The target is a nuclear transport factor 2 family protein from Pseudomonadota.

Target sequence: MDKDSIRKLEDQRYAAMCAGDAQTLDKLLADTLVYTHSYGGADSKANYLDGIRAKKWQYRKIERPKENIQVHGDCAVVTGQVRIELLSDGKPKTLNSAYTNVWIKGPKGWQMVAWQSTPLPA

Starting minibinder sequence: GSPKSERERNERIAKRAKKQYEKEIKKLEKELKRLKKEGEKKEAARVAKEVEMLKQNKDQIIR

Predicted structure:
Amino acid sequence: MDKDSIRKLEDQRYAAMCAGDAQTLDKLLADTLVYTHSYGGADSKANYLDGIRAKKWQYRKIERPKENIQVHGDCAVVTGQVRIELLSDGKPKTLNSAYTNVWIKGPKGWQMVAWQSTPLPA
Amino acid sequence: GSPKSERERNERIAKRAKKQYEKEIKKLEKELKRLKKEGEKKEAARVAKEVEMLKQNKDQIIR
Repeated sequence: MDKDSIRKLEDQRYAAMCAGDAQTLDKLLADTLVYTHSYGGADSKANYLDGIRAKKWQYRKIERPKENIQVHGDCAVVTGQVRIELLSDGKPKTLNSAYTNVWIKGPKGWQMVAWQSTPLPA
Repeated sequence: GSPKSERERNERIAKRAKKQYEKEIKKLEKELKRLKKEGEKKEAARVAKEVEMLKQNKDQIIR
């Protein structure tokens, strides 16, 4: 049940990223979000959404070769691998990353509170 | 911090990460050249793979 809910929210989050849909991301992301990119820089929710709105990152395609969801009460831990094709400041990039993200169930429902990724070789 | 100071910090982190990759790539490329001259084929192949991995990680910096 909760694992299925997290899977659907992850599907919605990735779809919103590819659509540039900052409004949906605003609902799915906690105000306390820390989004850490594979190079080590971290964005707050506000800065991440500003990047989406400004088309600093234009996600084209996101594949999830591995995805594992663990639900522990009001905390969900998602681990896996993503392959992301995007334009970053207009330049084509491909990301291959192992990741962990964390969702917390609060008054607004489940929201993602953390993202961390590590680059993988192609 | 403010959104502007976050972006400035992230830009500094990205530049440092890129320079660190460039330094390590350069170091390993020198090692690779030496290993090839010495006929160390198995170790040269391992180092060549490491060089390509570092280049790919550097190219993934999206700041």

All structures and binding outcomes described here are computed predictions, not measurements.

## Mutant 1: E6S+N10A+R63M

If E6S+N10A+R63M is engineered into the starting binder, the target is predicted to find it a looser partner. Originally, binder E6 hydrogen-bonds to target S44 and rests against N47, despite lying near the like-charged D43. Binder N10 hydrogen-bonds to target D43 and the A42 backbone, and binder R63 leans on target Y39. The mutant cannot be placed reliably on the target. Shortening both polar side chains of the first helix plausibly costs hydrogen bonds, but no swap can be blamed individually.

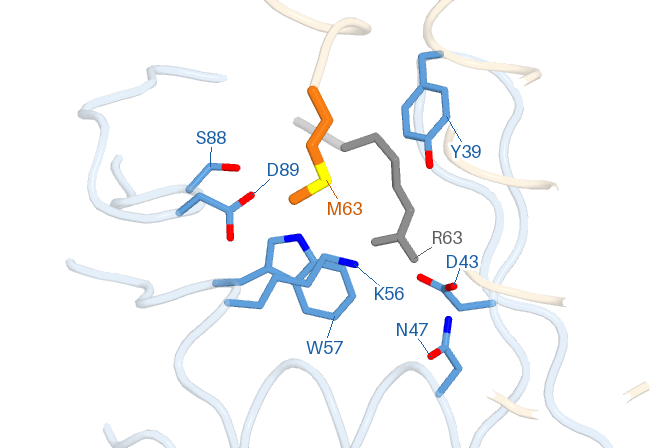
R63M, with the mutant overlaid on the earlier pose, showing the old side chain in gray, the new one in orange and target residues, including Y39, S88 and D89, in blue. Each close-up shows one of several predicted models, with close polar atoms joined by dashes; the description keeps to bonds found in a majority of the models.

## Mutant 2: I61L

With I61L, the binder is expected to grip the target less well. Binder I61, in the C-terminal loop, lies against target Y39, whereas the leucine mutant has no well-defined binding position. The two residues match in size and hydrophobicity, so shape may matter here: isoleucine branches at the β-carbon, next to the backbone, and leucine one carbon farther out.

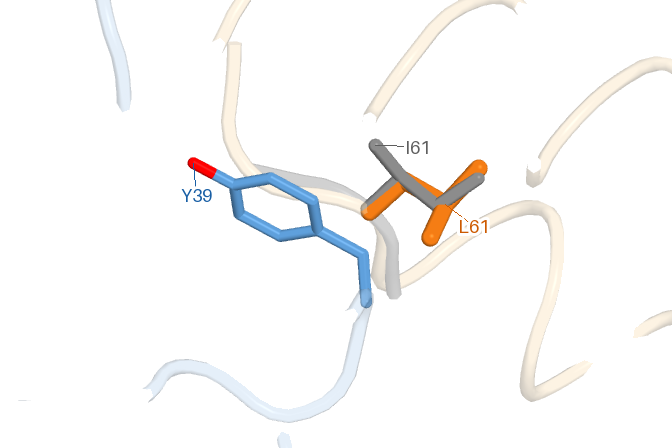
I61L beside target Y39.

## Mutant 3: Y21L

By the model's reckoning, Y21L makes a weaker binder than the current lead, which is still the starting design. Binder Y21, on the first helix, only grazes target P119, yet its replacement leaves the docking uncertain. So small a contact hardly explains the loss, and the ring may instead help support the binder's own structure.

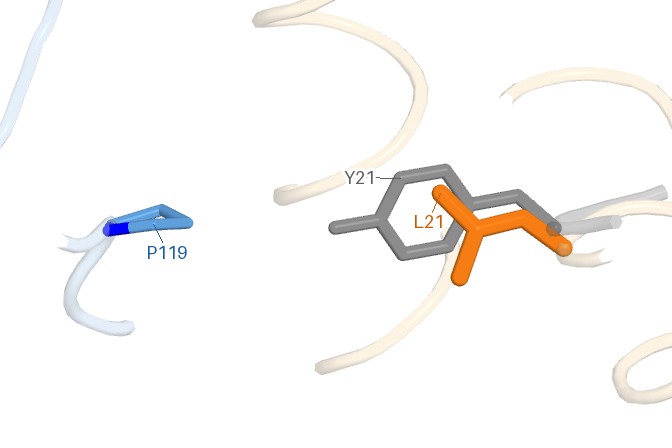
Y21L near target P119, with the mutant overlaid on the earlier pose.

## Mutant 4: Q60K

Should the binder carry Q60K, its predicted affinity falls. Binder Q60, on the second helix, rests on target L95 and hydrogen-bonds to the backbone of target N96 and L120. No dependable complex emerges with lysine. A glutamine amide both donates and accepts hydrogen bonds, which suits exposed backbone, while lysine only donates and brings a charge that may be poorly accommodated beside the target's leucines.

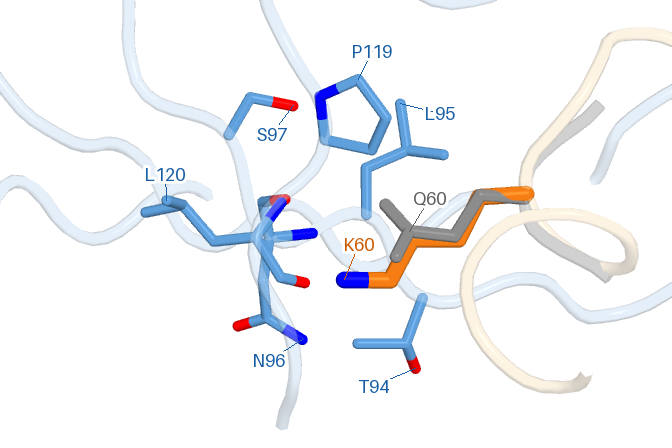
Q60K among target L95, N96, P119 and L120, with the mutant overlaid on the earlier pose.

## Mutant 5: Y21I+D59Y+I61Y

Applied to the current lead, Y21I+D59Y+I61Y disfavors binding in the model. The swaps replace the binder ring that skims target P119, the aspartate whose backbone hydrogen-bonds to target K93, and the isoleucine against target Y39. The mutant's placement is unresolved. Positions 21 and 61 have each proved sensitive alone, so either could be responsible, and the effect of D59Y cannot be separated.

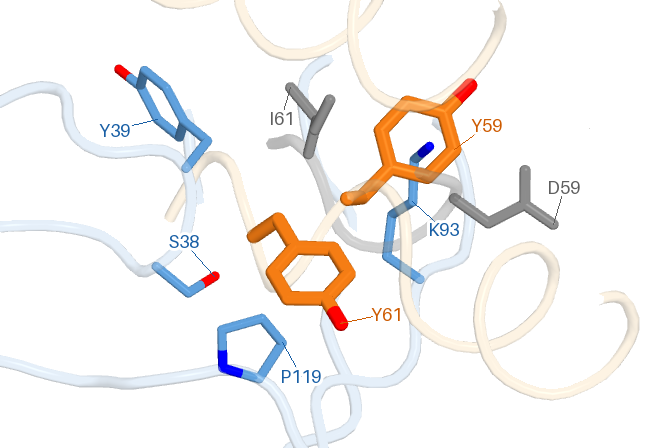
I61Y and D59Y with target S38, Y39, K93 and P119, with the mutant overlaid on the earlier pose.

## Mutant 6: R9W+I13Y+Q60I

With R9W+I13Y+Q60I built in, the target is expected to find the binder a looser partner. In the current lead, binder R9 just brushes target A42, and binder I13 lies across target Y39, G40 and G41. The mutant yields no trustworthy arrangement. Glycines let a helix approach closely, so bulky rings may crowd this patch. Isoleucine at binder position 60 also cannot make glutamine's side-chain hydrogen bonds, and either problem could account for the result.

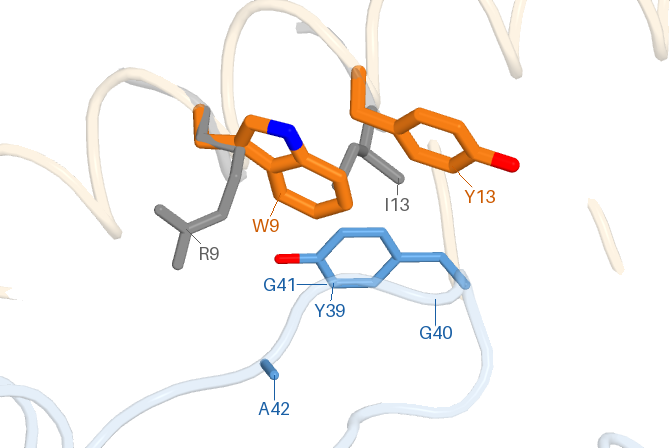
I13Y and R9W beside target Y39, G40, G41 and A42, with the mutant overlaid on the earlier pose.

## Mutant 7: N10S

With N10S, the modelled binder grips the target worse. Binder N10 sits over target G41 while hydrogen-bonding to D43 and the A42 backbone, and with serine the model cannot settle on a binding mode. Serine is polar but shorter, and its hydroxyl probably cannot span the same partners. This single swap shows that a change at position 10 suffices to upset the predicted complex.

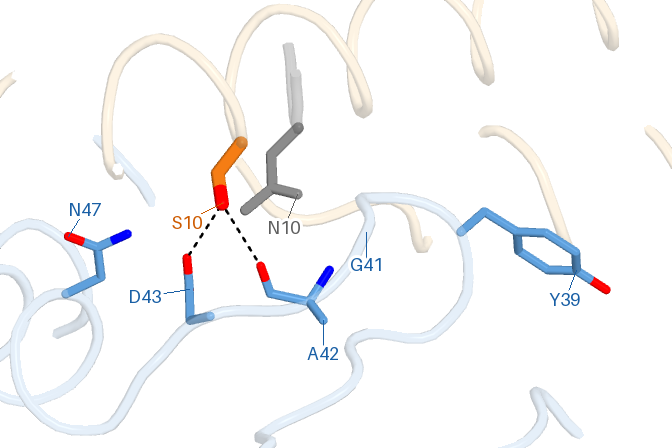
N10S next to target G41, A42 and D43.

## Mutant 8: N10G+M53Q+D59S

The model rates N10G+M53Q+D59S a weaker binder than the current lead. Glycine removes the binder's amide at position 10 and tends to destabilize helices. Glutamine makes binder position 53 polar where methionine covers target P121, and serine replaces binder D59, which reaches target K93 through its backbone. The mutant docks ambiguously. Losing N10 may be enough, so little can be concluded about the other swaps.

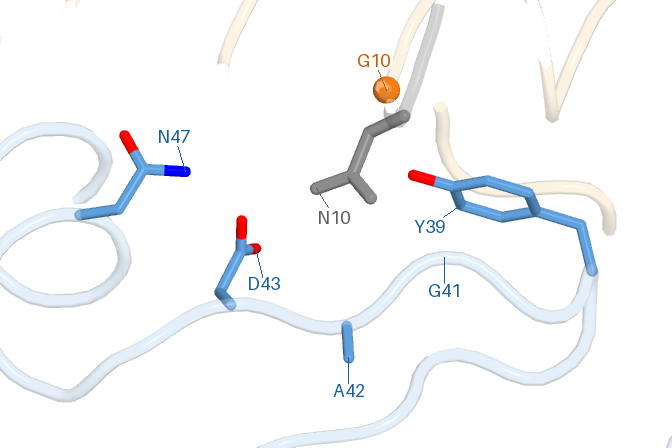
N10G near target G41, A42 and D43, with the mutant overlaid on the earlier pose.

## Mutant 9: N10D+I13K+N57M

Should the binder carry N10D+I13K+N57M, its affinity is expected to drop. No convincing complex forms. Aspartate keeps the shape of binder N10 but trades a hydrogen-bond donor for a negative charge beside target D43. Lysine brings a charge to the patch at target Y39–G41 that binder I13 covers. Both are plausible liabilities, and they obscure any effect of replacing binder N57, which touches target P119.

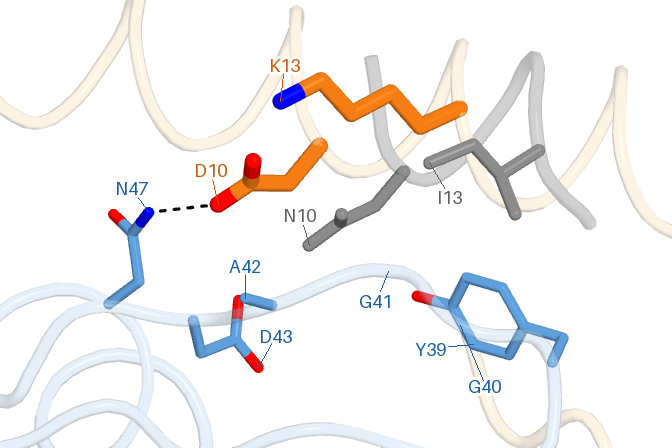
N10D and I13K facing the target stretch from Y39 to D43.

## Mutant 10: N57F

Applied to the current lead, N57F strongly favors predicted binding. Asparagine at this position on the binder's second helix meets only target P119, whereas phenylalanine spreads across P119, L120 and P121. Binder I62 also gains contact with target L86. Aromatic rings stack well against prolines, and the large gain probably comes from covering this nonpolar stretch with a broad hydrophobic face. N57F is carried forward.

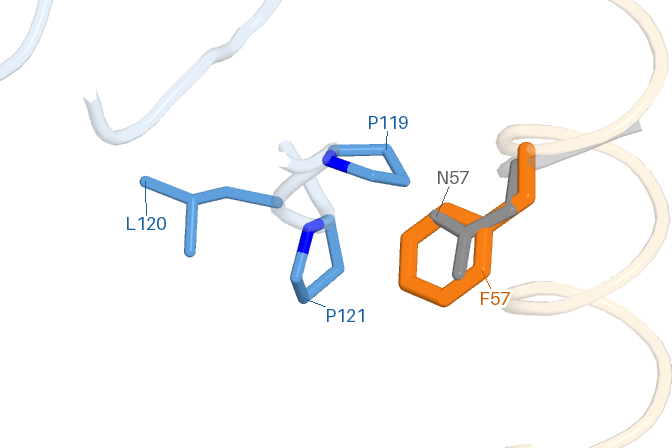
N57F against target P119, L120 and P121.

## Mutant 11: R7D

If R7D is added, the target is predicted to find the binder a tighter partner. Binder R7, on the first helix, hydrogen-bonds to target N47. Aspartate keeps a hydrogen bond to that residue and adds a salt bridge to target K56. It also lies near the like-charged target D43, but the new ion pair appears to outweigh that cost. The current lead becomes R7D+N57F.

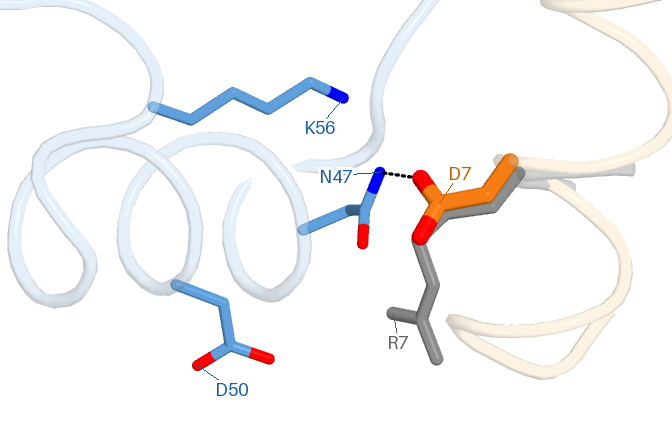
R7D with target N47, D50 and K56.

## Mutant 12: R63P

With R63P, the binder grips the target about equally well in the model. In the current lead, the binder's terminal R63 forms a salt bridge with target D89. Proline gives this up and makes only glancing contact with target Y39, K56, S88 and D89. An ion pair at a mobile chain end may be worth little, or proline's rigidity may compensate. The swap is not adopted here.

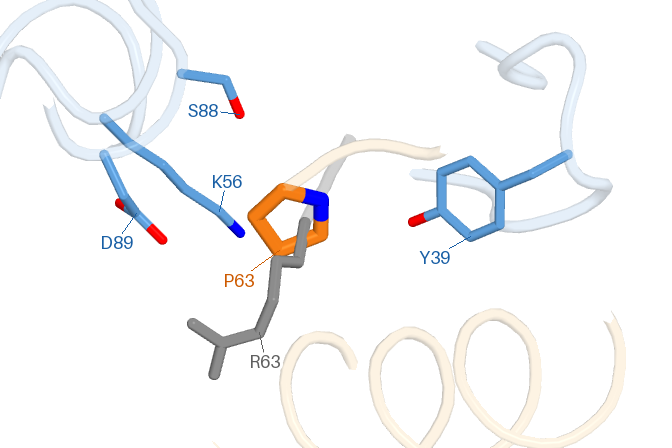
R63P among target Y39, K56, S88 and D89.

## Mutant 13: E11K

By the model's reckoning, E11K makes a far weaker binder than the current lead. Neither residue at binder position 11 touches the target consistently, but its neighbors on the helix shift. Binder E6 loses contact with target N47, and binder D7 loses its hydrogen bond to N47 and moves away from target D43. The effect seems indirect: reversing a charge in this arginine- and lysine-rich helix may disturb its stability or its approach to the target.

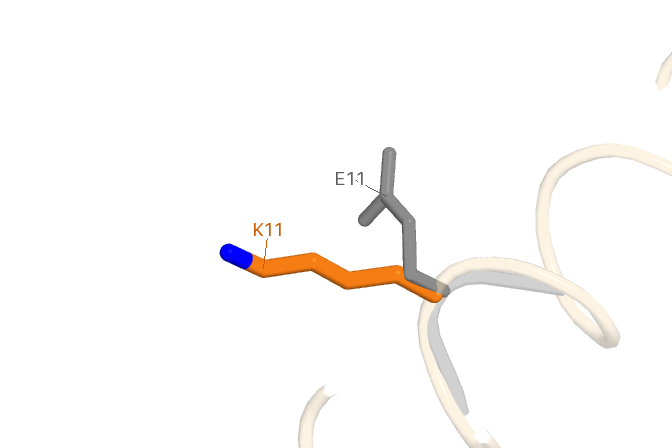
E11K, with the earlier binder overlaid on the new pose and no target residue close enough to draw.

## Mutant 14: P3N+S5T+I61V

Should the binder carry P3N+S5T+I61V, its computed affinity holds steady. Binder P3 only skims target N47 and D50, while asparagine hydrogen-bonds to D50. Binder position 5 stays out of the interface. Binder V61 keeps the contact with target Y39 but lacks the backbone hydrogen bond that I61 makes to target K93 in the current lead. Gains and losses may cancel. Valine's apparent tolerance fits a preference for compact β-branched residues, although the unfavorable leucine and tyrosine were tried before N57F and R7D. The lead is unchanged.

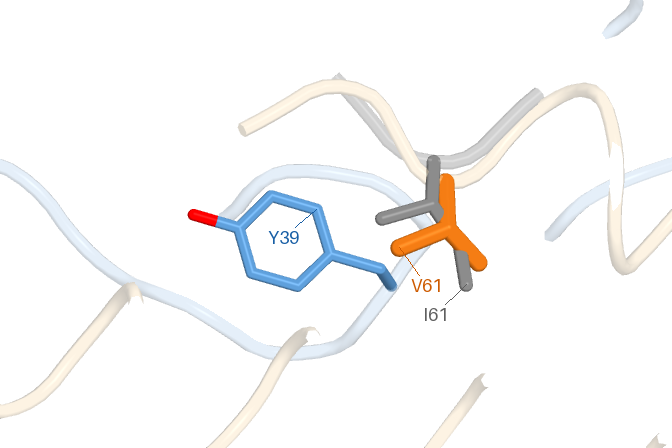
I61V beside target Y39.

## Mutant 15: K36Q

Applied to the current lead, K36Q is predicted to be binding-neutral. Binder position 36 lies late in the first helix, and neither lysine nor glutamine has lasting contact with the target. Both are polar and suit a helix, so the lost charge seems unimportant. K36 is retained.

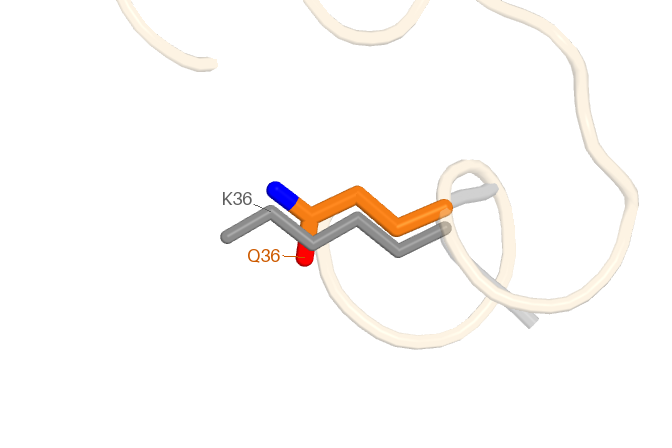
K36Q, with no target residue close enough to draw.

## Mutant 16: I13S+A17M+Q56I

If I13S+A17M+Q56I is introduced, the target is expected to find the binder a much looser partner. Serine removes most of the nonpolar surface that binder I13 lays over target Y39–G41. Methionine adds bulk where binder A17 just reaches target Y39. Isoleucine replaces binder Q56, which rests on target P121 and hydrogen-bonds to the A122 backbone. The mutant has no reliable position on the target. Both helices are altered at once, so the large loss cannot be assigned to one swap.

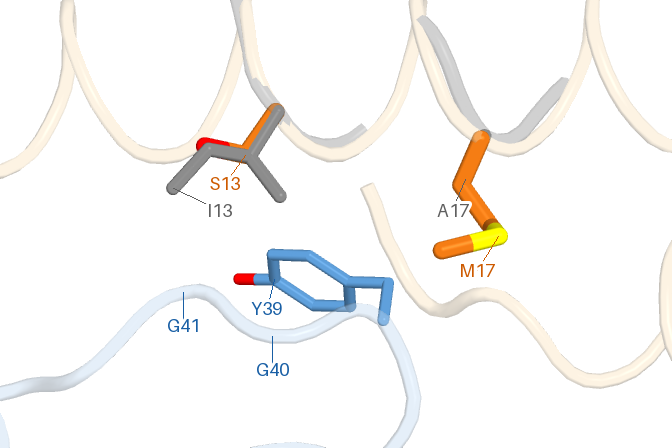
I13S and A17M near target Y39, G40 and G41.

## Mutant 17: K49R+I61V+R63P

With K49R+I61V+R63P, the binder is predicted to grip the target better. Binder position 49, on the second helix, stays clear of the target with either residue. Binder V61 remains against target Y39, and P63 now settles against the same ring, replacing arginine's salt bridge to target D89. The backbone hydrogen bonds from binder positions 59 and 61 to target K93 are lost.

A stiffer tail fitted around target Y39 might explain the gain, but the contacts do not settle the matter. R63P was neutral alone, I61V appeared in a neutral combination, and K49R has not been tested separately. All three swaps are carried forward together.

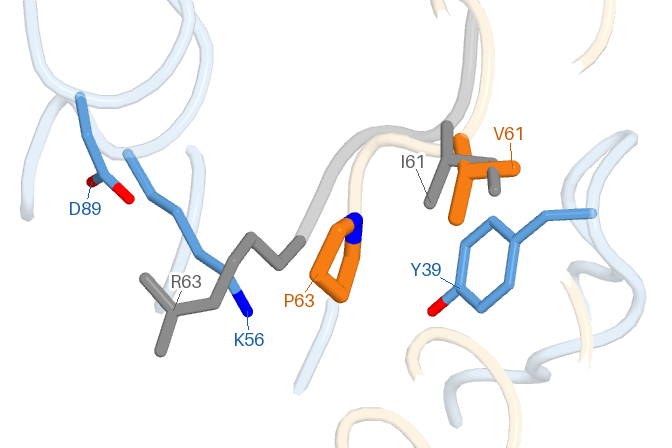
R63P and I61V with target Y39, K56 and D89.

## Mutant 18: E22D

The model rates E22D as good a binder as the current lead. Neither residue at this position on the binder's first helix engages the target persistently. Aspartate preserves the charge, and its shorter side chain appears to be tolerated. E22 is retained.

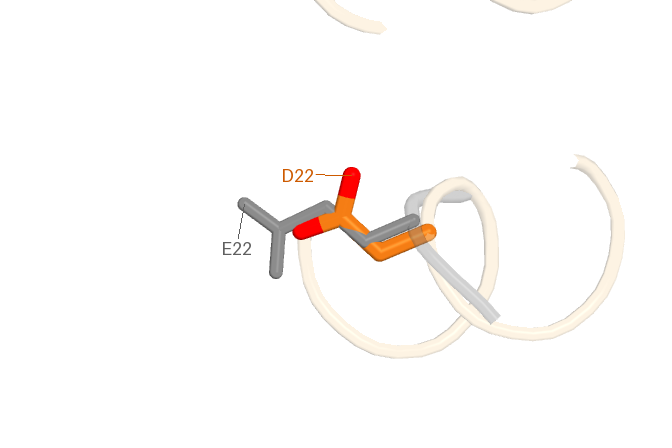
E22D, with no target residue close enough to draw.

## The final design and the target's preferences

The best design overall is mutant 17, which carries R7D+K49R+N57F+I61V+R63P. Its predicted binding is far better than that of the starting design, and its interface is modelled with confidence.

Final sequence: GSPKSEDERNERIAKRAKKQYEKEIKKLEKELKRLKKEGEKKEAARVAREVEMLKQFKDQVIP

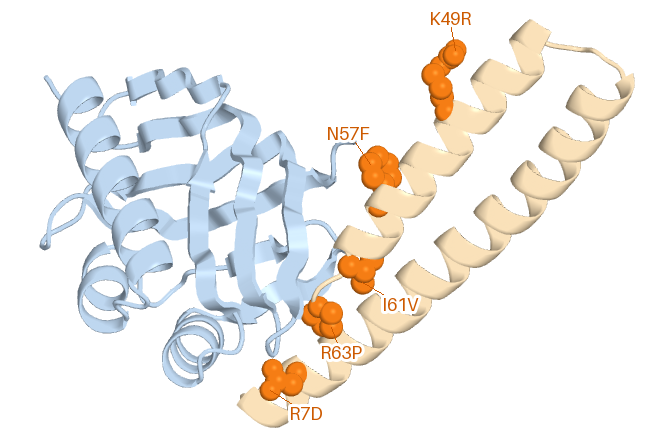
The final complex, with the target in pale blue, the binder in pale orange and side chains that differ from the start as orange spheres.

On the binder's second helix, the predictions favor a broad aromatic side chain at position 57 to cover target P119–P121, the clearest gain from a single swap. Binder M53 and Q56 flank it against target P121, although neither was tested alone. Position 60 favors glutamine, whose neutral amide suits the backbone of target N96 and L120. Binder D59 forms a salt bridge with target K93 in the final model.

On the first helix, the predictions favor asparagine at position 10, facing target G41–D43, and aspartate at position 7, pairing with target N47 and K56. Binder E6 hydrogen-bonds to target S44, while the nonpolar I13 and A14 meet target Y39. Every mutant that replaces I13 is predicted to bind worse, though each also carries other swaps.

In the tail, the models favor a compact β-branched residue at position 61 and accept proline at 63, both against target Y39, with binder I62 lying on target K93 and L95. They argue against shortening N10 and against lysine at 60 or leucine at 61. They also disfavor E11K and Y21L, so a residue with little or no target contact is not necessarily free to change.